Side-chain changes in a nanobody designed against a Psychrobacillus transcriptional regulator

Target, a transcriptional regulator from Psychrobacillus (possibly a single domain): MRINILKSVQLDQISEMIYMNNNGEISKRRVKVLSVESNTFKAFCFLRNTKRTFKVNNVLAFVPFTQKEREVI

Starting nanobody, numbered sequentially like the target: EVQLQASGGGLVQPGGSLRLSCAASGITLDDYVMSWYRQAPGKQREVVATIAEGDKTKYQDSVEGRFTISRDMAKNTVYLQMNSLKPEDTAVYFCNALSSRNFGANYWGQGTQVTVSS

Here is the predicted structure of the unmutated complex.
Amino acid sequence: MRINILKSVQLDQISEMIYMNNNGEISKRRVKVLSVESNTFKAFCFLRNTKRTFKVNNVLAFVPFTQKEREVI
Amino acid sequence: EVQLQASGGGLVQPGGSLRLSCAASGITLDDYVMSWYRQAPGKQREVVATIAEGDKTKYQDSVEGRFTISRDMAKNTVYLQMNSLKPEDTAVYFCNALSSRNFGANYWGQGTQVTVSS
């Protein structure tokens, strides 16, 4: 998981992740990762339109976000 | 079509064990974050356990050490082994599949009742 988060910074990509918050709620979020530390990372969260700190261990899936042709139509 | 068939609920005494099963069709488990949720009367549905790619697992604090989520890729089935059951574990348990791909889908199984009572 951490490797994919680091790759998103290196490639300057927007990503989609499935994240479990501290209350145990699961959500899908679009983020642009800004920095990565050992156990956390900072990212711009498009759901909240703000910078947030996320726990690496709470990420359940992390993939590149690409705009699909169906979303344009 | 995607179907999640949850089973294995029942009535059990405190300290007992149950194993829940969620048989999936129409999906490949590796492409999904698979979760067990529960909903007790008058409460919000909450995540109990989650299993993701590479068998990464997460548990609600109140069940960690007592519950184990696992999967069998050959049977396309997710399990929840529930040990040391307590009255507060009484709830309807639901299987959930959340796609980890772009445009991801969110599928729910039917609930299975777990009742822990003396």
């Amino acid at each position: 998981m951490r490797i994919n988060i680091l790759k998103s910074v290196q490639l300057d990509q927007i990503s989609e992740m499935i994240y479990m918050n501290n209350n145990g709620e699961i959500s899908k979020r679009r983020v642009k990762v800004l920095s990565v530390e050992s156990n956390t990372f900072k990212a711009f969260c498009f759901l909240r339109n703000t910078k947030r700190t996320f726990k690496v261990n709470n990420v359940l899936a992390f993939v590149p976000f690409t705009q699909k042709e169906r979303e344009v139509i | 079509e995607v179907q999640l068939q949850a089973s294995g609920g029942g009535l059990v005494q405190p300290g007992g064990s149950l194993r829940l099963s969620c048989a999936a069709s129409g999906i490949t488990l590796d492409d999904y974050v698979m979760s067990w949720y529960r909903q007790a009367p008058g409460k919000q549905r909450e995540v109990v356990a989650t299993i993701a790619e590479g068998d990464k697992t997460k548990y609600q604090d109140s069940v960690e050490g007592r519950f184990t989520i696992s999967r069998d890729m050959a049977k396309n089935t997710v399990y929840l082994q529930m040990n040391s059951l307590k009255p507060e574990d009484t709830a309807v348990y639901f299987c959930n599949a959340l796609s980890s791909r772009n445009f991801g889908a969110n599928y729910w199984g039917q609930g299975t009742q777990v009742t822990v009572s003396s």

All structures and effects on binding described here were predicted by computation, not measured.

1. The first variant carried A52Y/G104R. In the starting binder, A52 of CDR2 lay against target L60, and G104 of CDR3 grazed target K28. The variant was predicted to be a stronger binder and became the parent, the best design so far. Y52 and R104 kept the same partners. Binder F103 gained packing and a backbone hydrogen bond with target K28, while binder T50, K58 and S99 lost contacts with target L60, N58 and K28, respectively. The gain could not be divided between the changes.

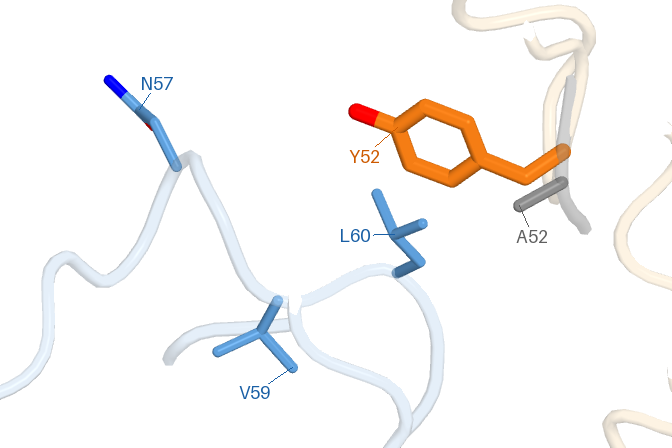
A52Y near target N57, V59 and L60, with the old side chain gray, the new one orange and target residues blue. Throughout, dashed lines are the polar contacts of just the one model drawn; a bond that most other predictions lack is treated as absent in the text.

2. Y52A removed the ring resting on target L60 and left R104 in place. With the parent as the baseline, predicted affinity dropped sharply, and Y52 was retained. No reliable complex emerged. R104 alone was therefore insufficient, and the tyrosine probably helped seat CDR2 on the leucine.

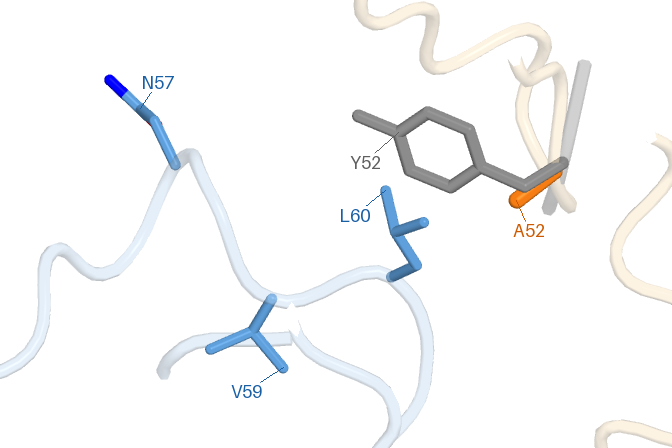
Y52A beside target N57, V59 and L60.

3. L98I altered a CDR3 leucine that contacted target I18. The predicted affinity roughly equaled that of the parent, which was kept. Isoleucine also reached I18, suggesting that either branched hydrocarbon suited this nonpolar contact.

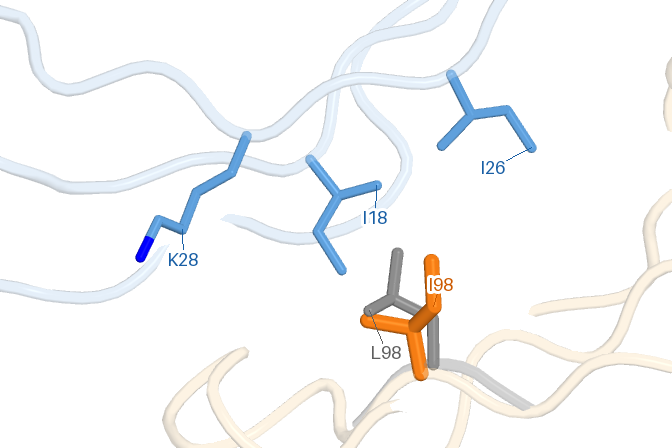
L98I with target I18, I26 and K28.

4. F103P replaced a CDR3 phenylalanine that lay across target E16, M17, I18, K28, A61 and V63 and hydrogen-bonded to K28 through its backbone. With F103P in place, the binder outperformed the parent in the prediction and succeeded it. Proline kept only the backbone bond, so the contacts did not explain the gain. The loop may have settled more easily without the bulky ring.

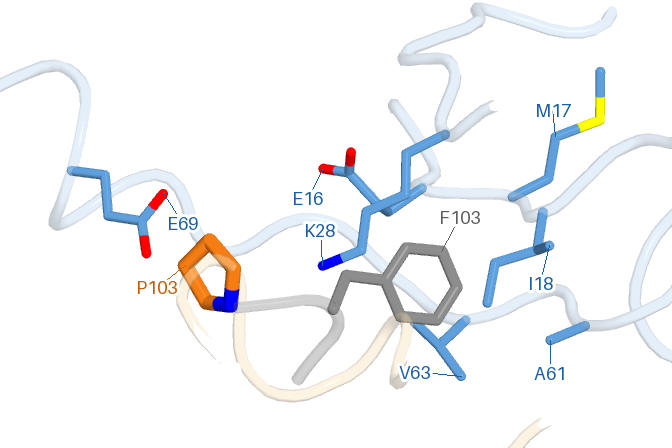
F103P among target E16, M17, I18, K28, A61 and V63.

5. Y52F removed only the hydroxyl from the binder ring on target L60. Should the binder carry this change, its affinity was expected to fall steeply, so the parent stood. The model could not place the variant with confidence. An aromatic ring was apparently not enough, although no hydrogen bond from the hydroxyl to the target had been seen to explain why.

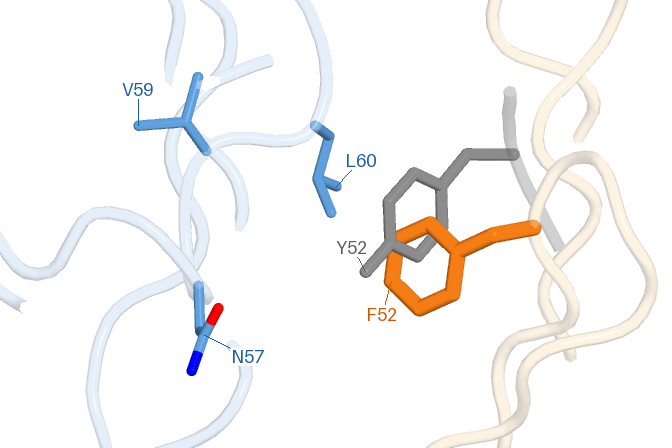
Y52F near target N57, V59 and L60.

6. T50E changed a CDR2 threonine that now sat against target I26. The predicted outcome, relative to the parent, was a large loss, and the change was discarded. The binding mode became uncertain. A longer, charged side chain was probably hard to accommodate beside the isoleucine.

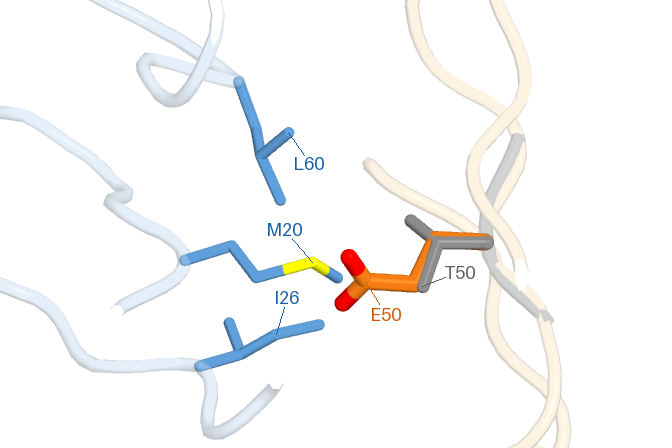
T50E laid onto the parent's pose, with target M20, I26 and L60.

7. Y52A/L98D changed the binder tyrosine on target L60 and the leucine that now touched target I18 and K28. This variant was predicted to be a far weaker binder than the parent and was dropped. It had no dependable docking position. Aspartate would be a poor partner for I18, but Y52A had been severely damaging alone, so the cost of L98D remained unknown.

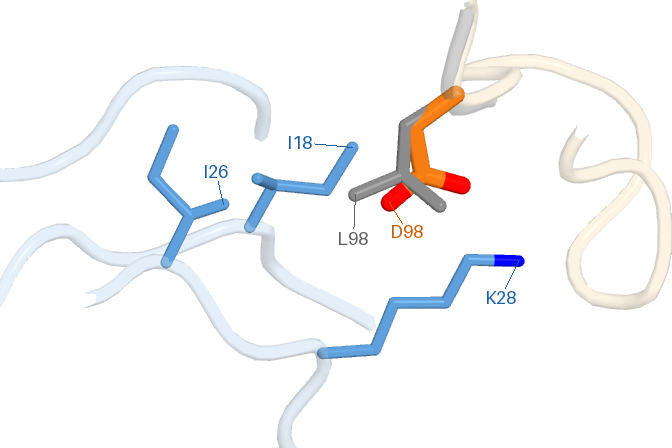
L98D laid onto the parent's pose, with target I18, I26 and K28.

8. T50M put a long, nonpolar side chain in place of the binder threonine against target I26. Against the parent baseline, it greatly lowered predicted affinity and was not adopted. No well-defined complex was obtained. Since methionine and glutamate both fared badly, the site probably required the compact shape of threonine, rather than just an uncharged residue.

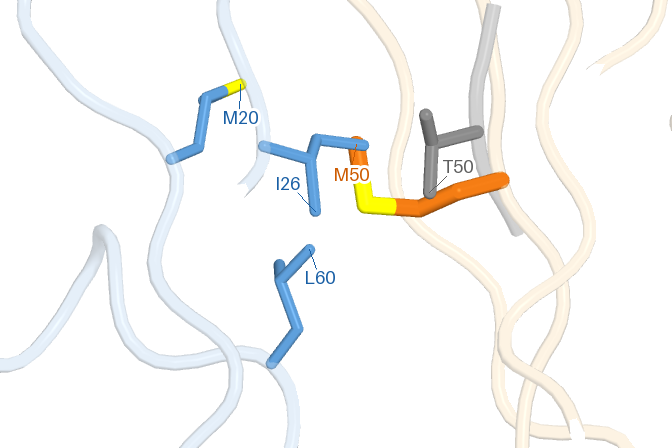
T50M beside target M20, I26 and L60.

9. K58R/L98I paired changes in CDR2 and CDR3. Binder K58 had contacted target M20 and L60 and hydrogen-bonded to the backbone of N57, while binder L98 had touched target I18 and K28. The predicted affinity trailed that of the parent, which was retained. R58 preserved the M20 and N57 interactions but lost L60, and I98 reached only I18. Either loss could have mattered, because the neutral result for L98I came from an earlier parent without the L98 contact to K28.

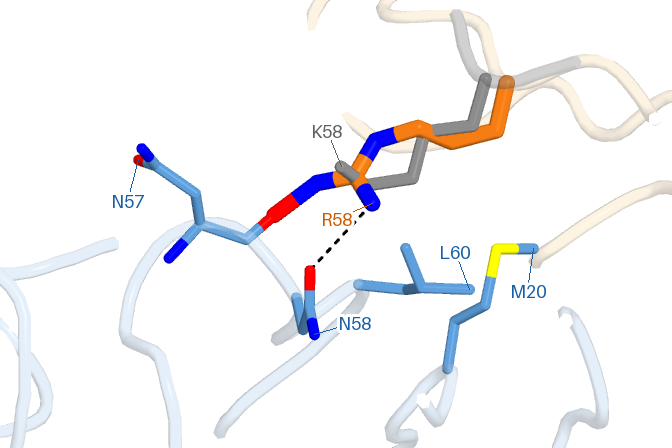
K58R with target M20, N57, N58 and L60.

10. L98R introduced a positive charge where the binder leucine met target I18 and K28. With it in place, the binder was predicted to underperform the parent by a wide margin, and L98 was kept. The variant could not be docked convincingly. Arginine likely suited neither the nonpolar isoleucine nor the like-charged lysine.

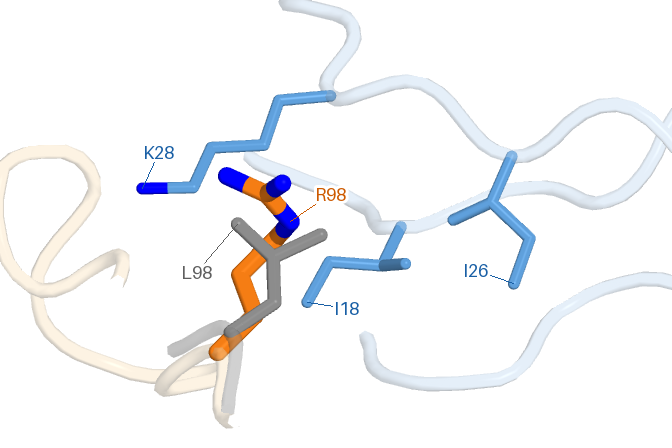
L98R laid onto the parent's pose, with target I18, I26 and K28.

11. S99Y enlarged a CDR3 serine whose backbone was again hydrogen-bonded to target K28. If the binder carried it, affinity was expected to fall, so the parent remained. Y99 lost that bond and only brushed target I18, although binder P103 gained packing against target I18 and K28. The large ring may have shifted the loop out of its bonding geometry.

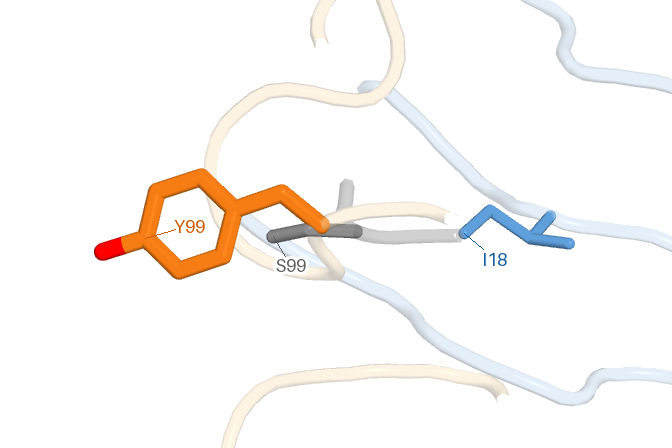
S99Y near target I18.

12. Y52V substituted a small, branched hydrocarbon for the binder tyrosine on target L60. Compared with the parent, the predicted result was a heavy loss, and the variant was set aside. Its placement was unreliable. As with phenylalanine, hydrophobicity alone seemed unable to replace tyrosine.

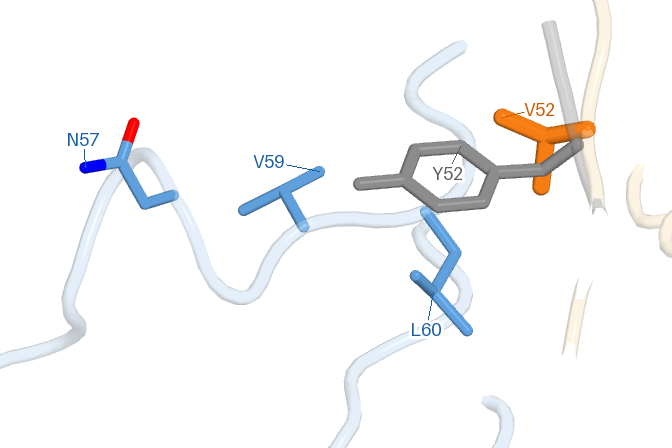
Y52V beside target N57, V59 and L60.

13. V33T/Y52M changed a CDR1 valine that contacted target I18 and L60, together with the binder tyrosine on L60. The variant was modelled as a much weaker binder than the parent and was not carried forward. It yielded no trustworthy complex. Threonine added polarity at a nonpolar patch, but losing Y52 could have been sufficient, so the effect of V33T was unresolved.

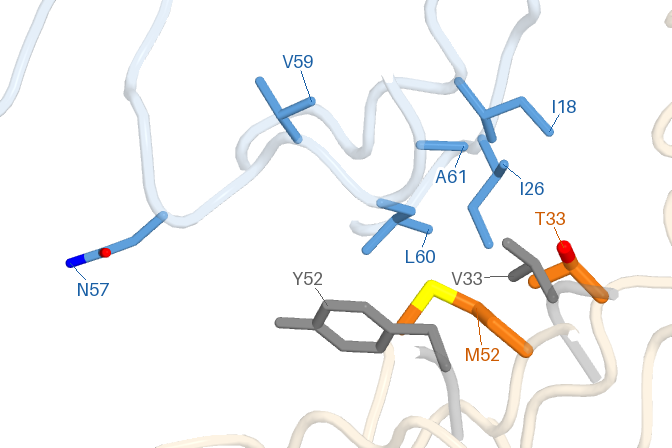
V33T/Y52M with target I18, I26, N57, V59, L60 and A61.

14. S99G/P103E replaced two CDR3 residues whose backbones hydrogen-bonded to target K28. The pair left predicted affinity near the parent baseline, and neither change was adopted. G99 kept its bond, consistent with a small residue fitting there. E103 lost its bond and formed a salt bridge with target R30, but also approached the like-charged target E16. These effects may have offset one another.

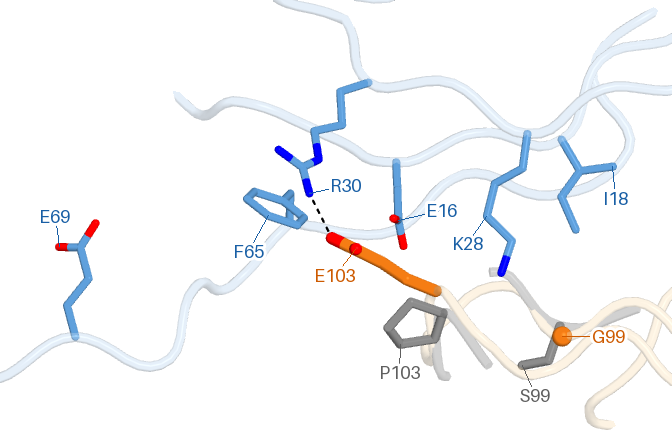
S99G/P103E near target E16, I18, K28 and R30.

15. Y52T placed a short, hydroxyl-bearing side chain where the binder tyrosine met target L60. The predicted affinity fell far short of that of the parent, which stood. The orientation on the target was again unresolved. Neither a hydroxyl on a short side chain nor a ring without one had sufficed, suggesting that the whole tyrosine was needed.

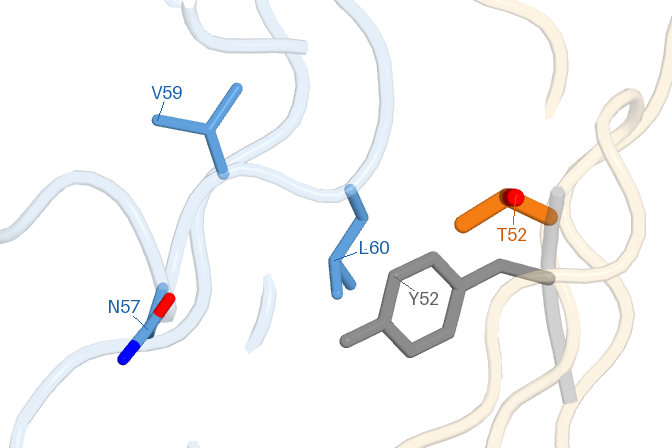
Y52T near target N57, V59 and L60.

16. R101S shortened a CDR3 arginine that made only glancing contact with target V63. With this change, the binder underperformed the parent in the prediction, and R101 was retained. Serine touched V63 just as lightly, so the contacts did not account for the decline.

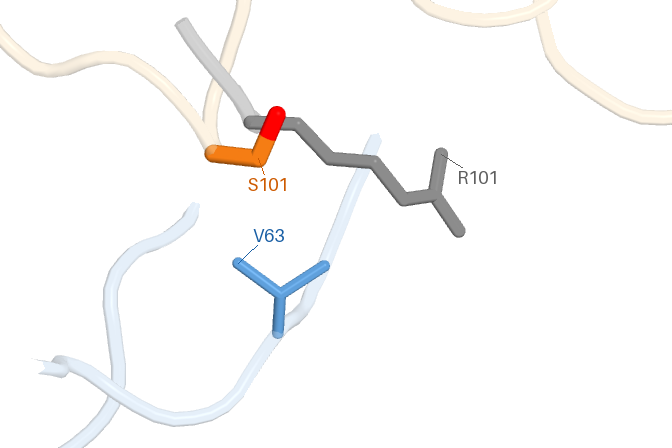
R101S beside target V63.

17. S100A removed the hydroxyl from a CDR3 serine lying against target I18. Should the binder carry it, affinity was expected to rise, and this variant became the parent. A100 kept the I18 contact and added target E16 and V63. A methyl group probably nestled into this largely nonpolar strand surface more readily than a hydroxyl, which is costly to strip of water.

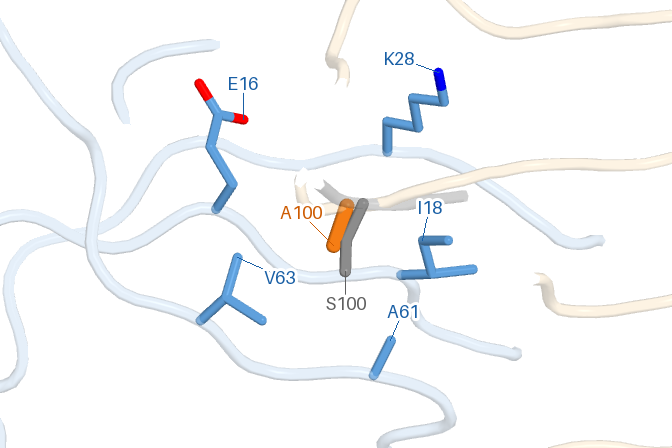
S100A among target E16, I18, K28, A61 and V63.

18. D30S/A105P changed a CDR1 aspartate with no persistent target contact and a CDR3 alanine whose backbone hydrogen-bonded to target K28. The predicted outcome was about even with the parent, which was kept. Neither new residue engaged the target steadily. Binder L98 and P103 also lost their K28 contacts, while binder R101 gained a backbone bond to it. The loop seemed to have rearranged around the lysine without net benefit.

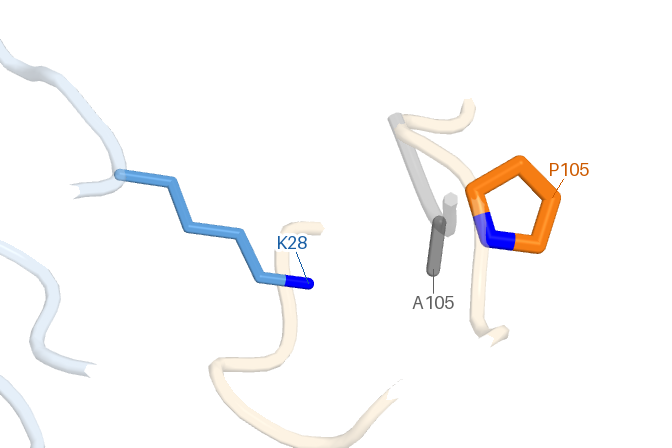
A105P near target K28.

The best design was variant 17, carrying A52Y/S100A/F103P/G104R. It was predicted to bind far better than the starting nanobody, with a confidently modelled interface.

Final sequence: EVQLQASGGGLVQPGGSLRLSCAASGITLDDYVMSWYRQAPGKQREVVATIYEGDKTKYQDSVEGRFTISRDMAKNTVYLQMNSLKPEDTAVYFCNALSARNPRANYWGQGTQVTVSS

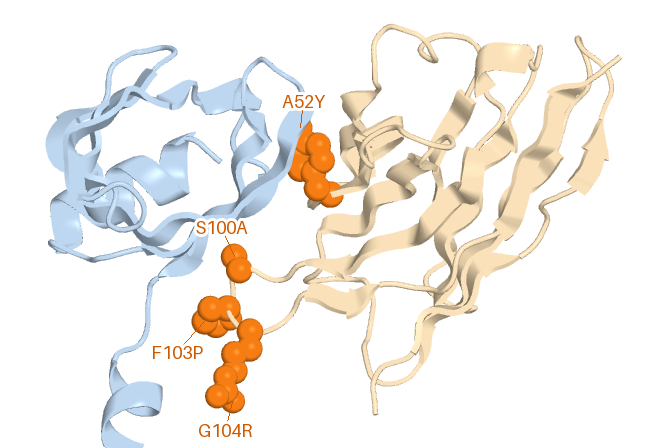
The final complex, with the target pale blue, the binder pale orange and side chains that differ from the start as orange spheres.

The predictions favored a binder that covered the target's nonpolar strand residues and surrounded its K28 with backbone hydrogen bonds. Target L60 was contacted by binder V33, Y52 and K58, the last also reaching target M20 and the N57 backbone, and framework V47 rested on target I26. Target I18 was covered by binder V33, L98 and A100, and target K28 was bonded by the backbones of binder S99, N102, P103 and A105.

On the binder, the predictions favored tyrosine specifically at 52, compact threonine at 50, a branched hydrocarbon at 98, a small residue at 99, alanine at 100, arginine over serine at 101, and proline over phenylalanine at 103. The contributions of V33, K58 and R104 were not isolated. The predictions argued against replacing Y52, lengthening the side chain at 50, placing a positive charge at 98 or adding bulk at 99.